A protein surface that mixes greasy side chains with charged ones poses an awkward chemical problem: a binder has to cover the hydrocarbon without stranding polar groups away from water. The target here, a DUF3389 family protein from an unclassified Shewanella, offers such a surface, with isoleucines lying near a lysine and an arginine. The binder is a 119-residue nanobody.

Target sequence: MILNIPLGKIIITAHEVQVRLTSSGVVLQSYCEDLVLLPGPLLLADAGAVRWSLPLSQEAADVMLDVIGPQLLKR

Starting nanobody: QVQLVESGGGLVQAGGSLRLSCAASGSISSISSMGWYRQAPGKQRELVAAIYSTGGAEYADSVKGRFTISRDNAKNTVYLQMNSLKPGDTAVYYCNLDQLRNDRDYDYWGQGTQVTVSS

Here is the predicted structure of the unmutated complex.
């Protein structure tokens, strides 16, 4: 699954997510199980070697919830 | 391996409408993301709209409520219906197809189609 967003793109595989930021060339990575979706909506990765967060549109958040599952809403 | 052909651009009066089309051919995976970007002179290219393989769509805030993206999967074609056009929508519009193959992403771009909105 690939989501094109204004800042770049989000690549969702079976086990992990990569966020590629177009203007900076930065690539953020997390396992799907380590992601949390917070109000805003805000995507948070806080269990890997690097803590990062990404503001999402409601549409992108809804797609991530459908693809990854309701565990995104826990914690 | 993928070719994108855009059509439907042109000159239109403010308040008017245009419909852009982009036909994709070649080695297209069953799961791909398609969309439209635009670039005005002296500005960076920006996302206008994207349609996800799930059927959901992303829009830039500046076009929400005026533009609608749709996809015909049988024809591998994406459409951008542009209503209530403003002079600020003047740009070259590029079709994009992005696909994941063997956990690698591949980007494809059209040559662009000019949209000019006169006041």
């Amino acid at each position: 699954m690939i989501l094109n967003i204004p800042l770049g793109k989000i690549i969702i595989t079976a086990h992990e997510v990569q966020v590629r930021l177009t203007s900076s060339g930065v690539v953020l990575q997390s396992y799907c199980e380590d992601l949390v979706l917070l109000p805003g909506p805000l995507l948070l990765a806080d269990a890997g070697a690097v803590r990062w967060s990404l503001p999402l549109s409601q549409e992108a958040a809804d797609v991530m919830l459908d693809v990854i599952g309701p565990q995104l809403l826990k914690r | 391996q993928v070719q994108l052909v855009e059509s439907g651009g042109g000159l239109v009066q403010a308040g008017g409408s245009l419909r852009l089309s982009c036909a994709a051919s070649g080695s297209i995976s069953s799961i791909s993301s398609m969309g439209w970007y635009r670039q005005a002179p002296g500005k960076q290219r920006e996302l206008v709209a994207a349609i996800y393989s799930t059927g959901g769509a992303e829009y830039a805030d500046s076009v929400k409520g005026r533009f609608t993206i749709s996809r015909d999967n049988a024809k591998n074609t994406v459409y951008l219906q542009m209503n209530s056009l403003k002079p600020g929508d003047t740009a070259v519009y590029y079709c994009n197809l992005d696909q994941l193959r063997n956990d690698r992403d591949y980007d494809y771009w059209g040559q662009g189609t000019q949209v000019t909105v006169s006041s």

Every structure and binding effect below comes from computer prediction, not from the lab. Nanobody residues are numbered straight along the chain, without an antibody numbering scheme. Each round edits the best design so far, called the template.

Round 1 tries L100→I in the binder's CDR3 loop, where the leucine rests against the target's I2 and I11. The edit is predicted to weaken binding, and the template stays. The variant has no reliable pose, so its contacts are unknown. Isoleucine branches closer to the backbone than leucine, which may suit this patch less well.

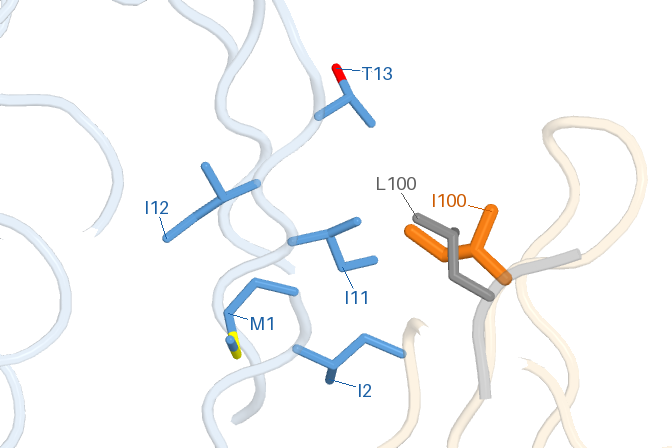
L100→I near the target's M1, I2 and I11, with the old side chain in gray, the new one in orange and target residues in blue. These views use one predicted model apiece and draw its polar contacts as dashes; the text follows the consensus of the predictions, so the two can differ.

Round 2 makes two CDR3 edits, D98→G and D105→N. Both aspartates form salt bridges with the target's K9; D98 also touches I2, while D105 pairs with R20 and touches I11. Were the binder to take on both, the predicted result would be an improvement in binding, so this becomes the template.

Those salt bridges disappear, G98 only grazes I2, and N105 lies against I2 and I11. The binder's Y52 gains the target's E59 and A60, and its D103 reaches T13, though its S33 loses a hydrogen bond to N4. Removing charge beside the isoleucines may let the binder settle better, but neither edit can claim the credit alone.

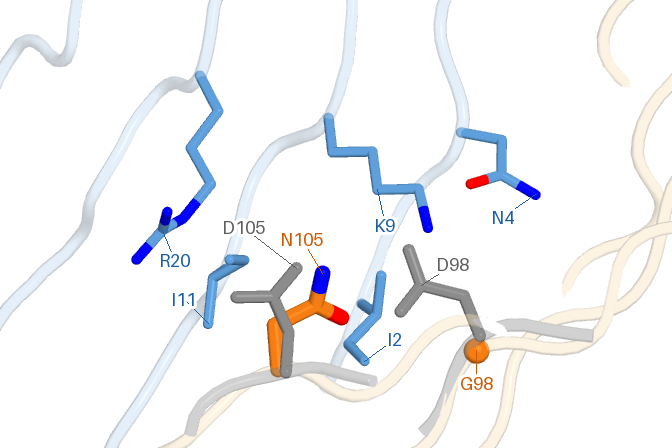
D98→G and D105→N near the target's I2, K9, I11 and R20.

Round 3 moves to CDR2 with Y52→V. The tyrosine nestles against the target's L3, E59, A60 and V63 and hydrogen-bonds to the backbone of N4. With the template as the baseline, the edit sharply lowers predicted affinity and is dropped. No dependable pose emerges. Valine is probably too short to span these residues, and its side chain cannot hydrogen-bond.

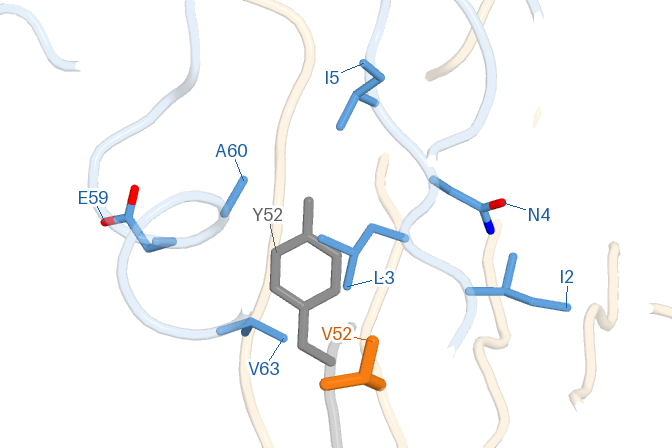
Y52→V, overlaid on the template's pose, near the target's L3, N4, E59, A60 and V63.

Round 4 pairs Y52→M, at that same contact, with Q99→Y in CDR3, where the glutamine just brushes the target's I2. Swapping these in is expected to leave a much weaker binder, and the template stands. The complex is too uncertain to read. Methionine lacks tyrosine's ring and hydrogen-bond donor, though the added bulk at 99 could also be responsible.

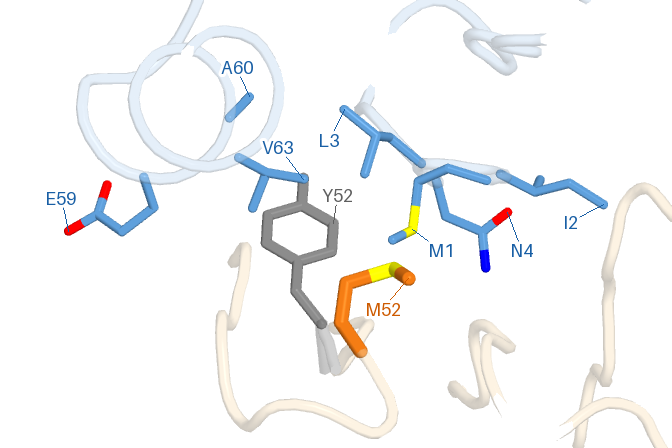
Y52→M, overlaid on the template's pose, near the target's L3, N4, A60 and V63.

Round 5 reverses a CDR2 charge with E58→R. The binder's glutamate leans on the target's P6 and hydrogen-bonds to its S57. The edit greatly weakens predicted binding and is set aside. There is no trustworthy pose, but a long, positive side chain is plausibly a poor substitute for a hydrogen-bond acceptor beside that serine.

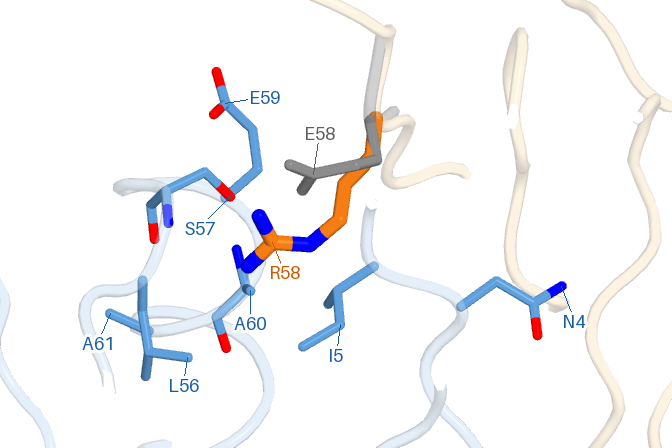
E58→R, overlaid on the template's pose, near the target's I5, S57 and E59.

Round 6 combines Y52→V and E58→K, replacing the ring by the target's L3 and V63 and the acid by its S57. Were the binder to take on both, it would suffer a large predicted loss of binding, so neither is kept. The pose is again unresolved. The valine was very costly by itself, so this says little about the lysine.

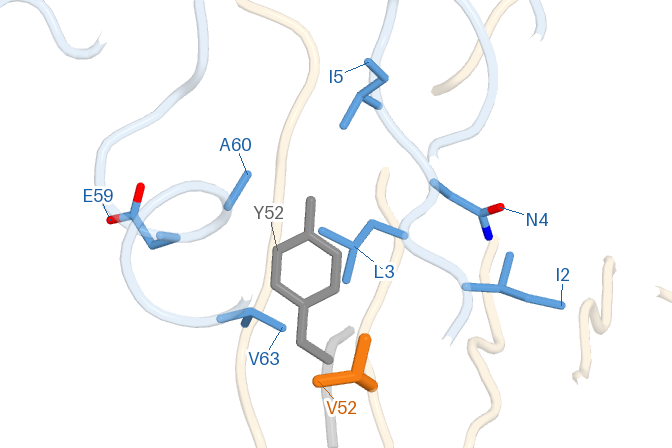
Y52→V, overlaid on the template's pose, near the target's L3, N4, I5 and V63.

Round 7 brings Y52→Q, L100→Y and D107→Q. Besides the tyrosine's contacts, these affect the leucine on the target's I2 and I11 and a CDR3 salt bridge to its K9. Against the template, modelled affinity falls steeply, and all three are discarded. With no credible pose and three contact sites changed at once, the loss cannot be pinned on any one.

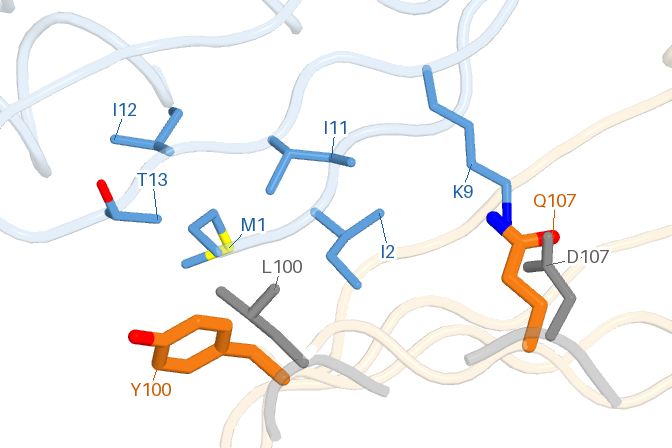
L100→Y and D107→Q, overlaid on the template's pose, near the target's I2, K9 and I11.

Round 8 tests Y52→D alone, putting a small acid where the ring meets the target's L3, E59, A60 and V63. Swapping it in should, by prediction, leave a weaker binder, and the template is unchanged. No clear pose results. Aspartate covers little nonpolar surface and may be repelled by E59, though that does not explain why it costs less than valine.

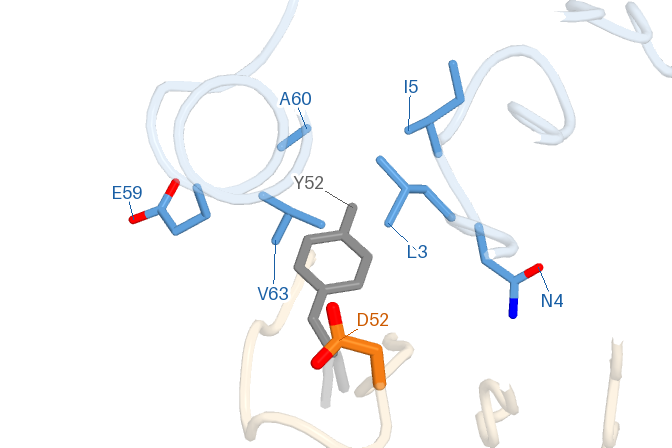
Y52→D, overlaid on the template's pose, near the target's L3, E59, A60 and V63.

Round 9 makes A57→L in the binder's CDR2, where the alanine hardly reaches the target's E59. The edit is predicted to weaken binding severely and goes no further. The variant cannot be placed with confidence, and so light an original contact does not explain the loss.

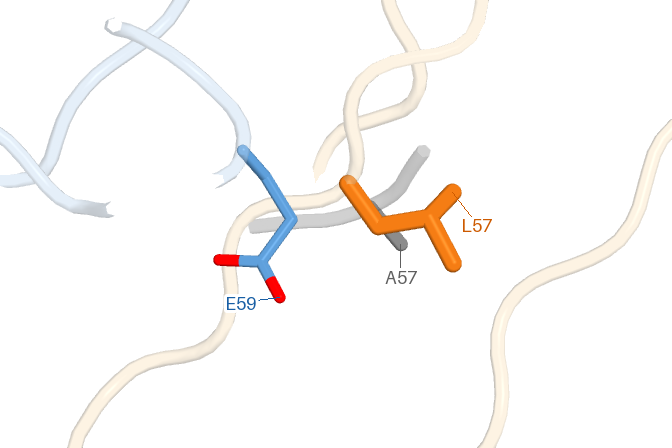
A57→L, overlaid on the template's pose, beside the target's E59.

Round 10 joins I31→L in CDR1, where the isoleucine touches the target's M1, with Y52→F at the ring that bonds to the backbone of N4. Were the binder to adopt the pair, computed binding would drop heavily, so the template holds. No firm pose is found. Phenylalanine keeps the ring but lacks the hydroxyl, suggesting that the hydrogen bond matters, although the leucine may contribute.

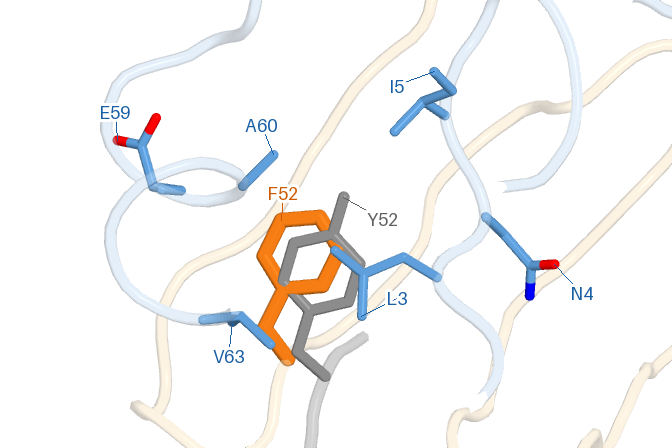
Y52→F near the target's L3, N4, A60 and V63.

Round 11 pairs Y52→F with T54→I in CDR2; both original residues touch the target's V63. Relative to the template, predicted affinity is far lower, and the pair is rejected. This pose is uncertain too. Two losses sharing phenylalanine cast suspicion on the missing hydroxyl, but neither isolates it.

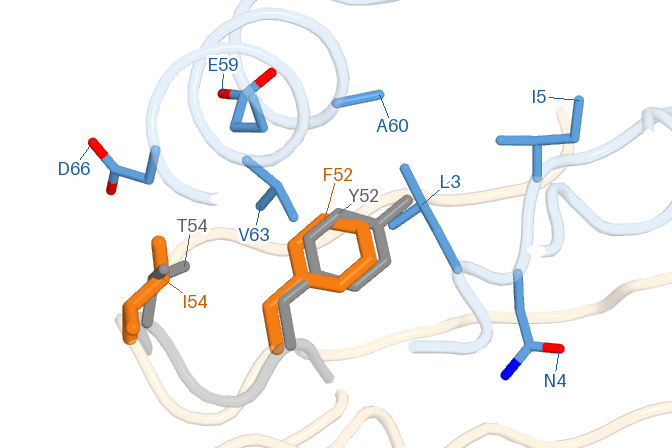
Y52→F and T54→I near the target's L3, N4, V63 and D66.

Round 12 tries Y52→W, putting a larger ring system where tyrosine contacts the target's L3, E59, A60, V63 and N4 backbone. Swapping it in is predicted to leave a stronger binder, and it becomes the template.

Tryptophan keeps all those contacts, including the hydrogen bond. Around it, the binder's S33 regains its bond to N4, T54 picks up the target's M1, and E58 reaches I5. The likely lesson is that this spot prefers a broad aromatic face together with a donor, here the indole NH. Of the residues tried, only tyrosine and tryptophan offer both.

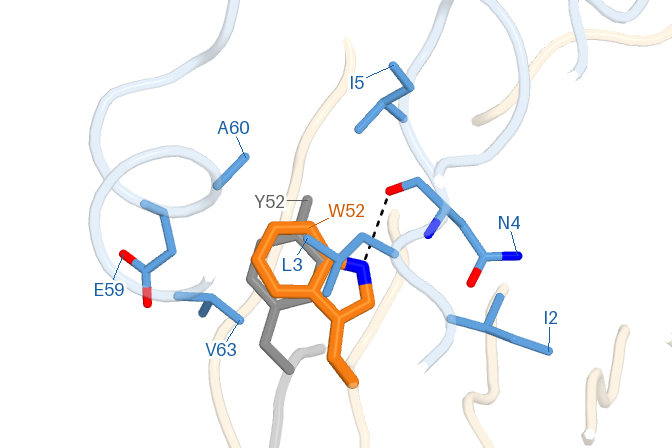
Y52→W near the target's L3, N4, E59, A60 and V63.

Round 13 makes A57→M and N105→E. The binder's alanine skims the target's E59, while the asparagine, in the current template, hydrogen-bonds to K9 and touches I11. Together the edits strengthen predicted binding, and both are carried forward.

M57 still makes only glancing contact, but E105 forms salt bridges with K9 and R20 while staying on I11, and the binder's W52 now also rests on N4. Glutamate's extra carbon may let it reach the charges more comfortably than the original aspartate did. That is the more visible explanation, though the methionine's share is untested.

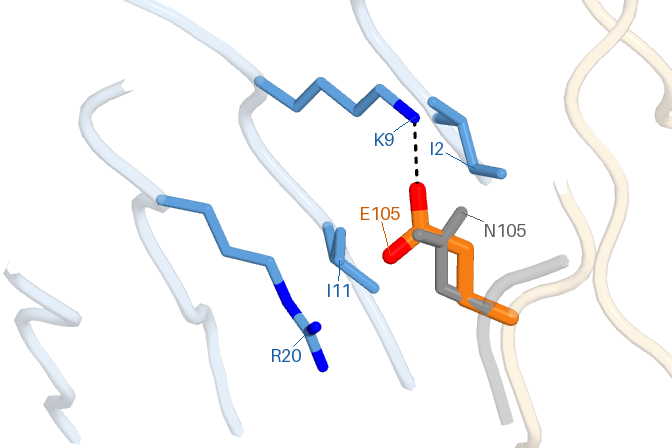
N105→E near the target's I2, K9, I11 and R20.

Round 14 shortens a CDR3 side chain with N96→S; the asparagine hydrogen-bonds to the target's N4. Were the binder to take this on, there would be essentially no predicted change in binding, so the template keeps its asparagine. Serine scarcely reaches N4. The lost bond seems dispensable, perhaps because other binder residues also hold N4.

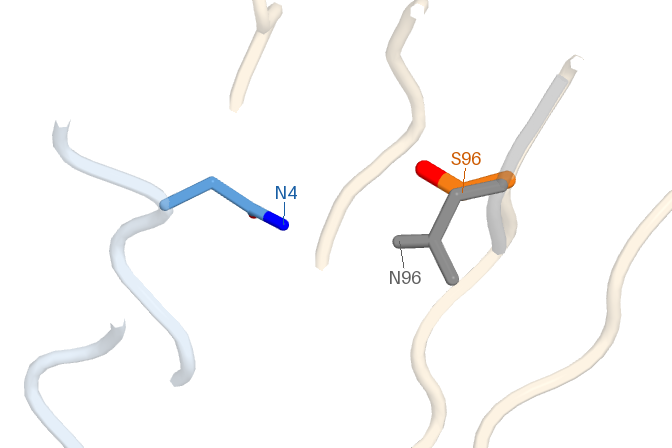
N96→S beside the target's N4.

Round 15 tries T54→V and E58→I. The threonine touches the target's M1 and V63, and the glutamate lies along I5 and P6 while bonding to S57. From the template's baseline, the pair lowers predicted affinity a great deal and is not kept.

V54 retains M1 but trades V63 for V67, and I58 makes only faint contact with N4, P6 and S57. The binder's W52 also loses its hydrogen bond and packing with N4. Removing these polar groups appears to unseat CDR2, though either edit could be the cause.

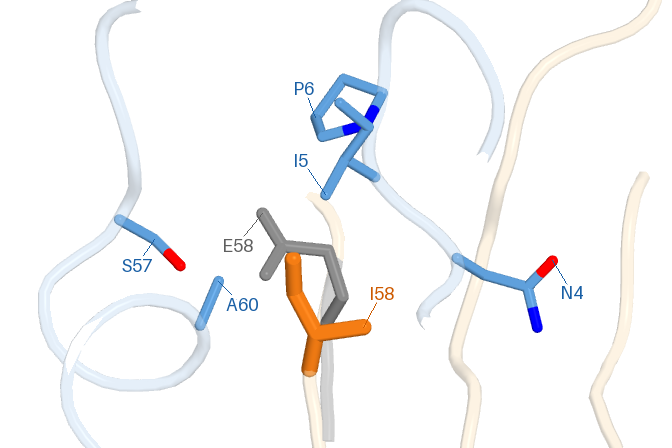
E58→I near the target's N4, I5, P6 and S57.

Round 16 combines I31→N, N96→D and G98→A. By now the binder's I31 has no consistent target contact, N96 bonds to the target's N4, and G98 just grazes I2. Swapping in all three is expected to leave a stronger binder, and this becomes the template.

D96 keeps the N4 bond and adds a salt bridge to K9, A98 sets its methyl against I2, and N31 makes no lasting contact. A well-placed charge and a small nonpolar filler are plausible reasons, but their separate effects are unknown.

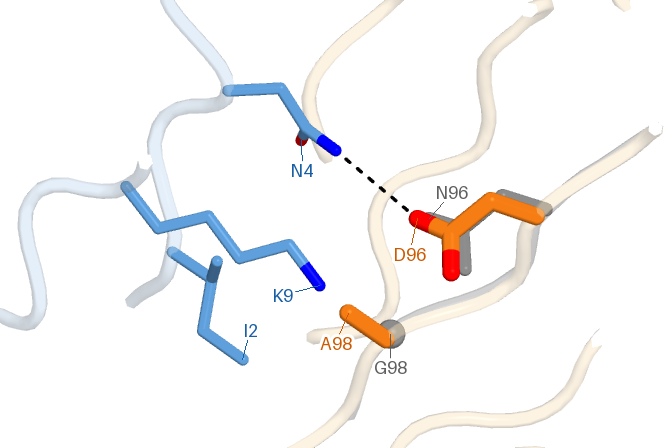
N96→D and G98→A near the target's I2, N4 and K9.

That design is the best overall, with a confidently modelled interface and far better predicted binding than the start. Its net edits are I31→N, Y52→W, A57→M, N96→D, D98→A and D105→E.

Final nanobody: QVQLVESGGGLVQAGGSLRLSCAASGSISSNSSMGWYRQAPGKQRELVAAIWSTGGMEYADSVKGRFTISRDNAKNTVYLQMNSLKPGDTAVYYCDLAQLRNDREYDYWGQGTQVTVSS

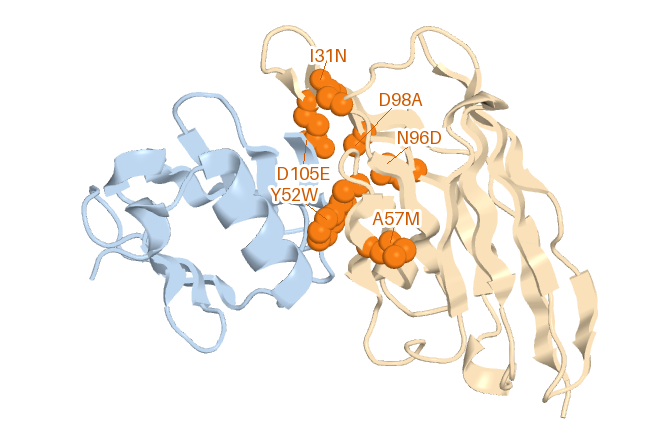
The final complex, with the target in pale blue, the binder in pale orange and side chains that differ from the start as orange spheres.

For this target, the predictions favor a large aromatic with a hydrogen-bond donor at binder position 52, ideally tryptophan, covering the target's L3, E59, A60 and V63 and bonding to the backbone of N4. They favor keeping glutamate at 58, facing the target's P6 and S57, and threonine at 54. The binder's S33, Y37 and L47 complete the hold around the target's N4.

In CDR3, the favored arrangement puts leucine at 100 and a small residue at 98 against the target's isoleucines. Acids at 96, 105 and 107 meet its K9, with glutamate at 105 also reaching R20. Placement seems to matter more than total charge, since removing two aspartates also improved predicted binding.

The predictions disfavor small or donor-free side chains at 52, positive charge at 58, leucine at 57, isoleucine at 100, and making 54 and 58 nonpolar together. The clearest guidance comes from the single edits at 52, 57, 58 and 100; the rest is more tentative.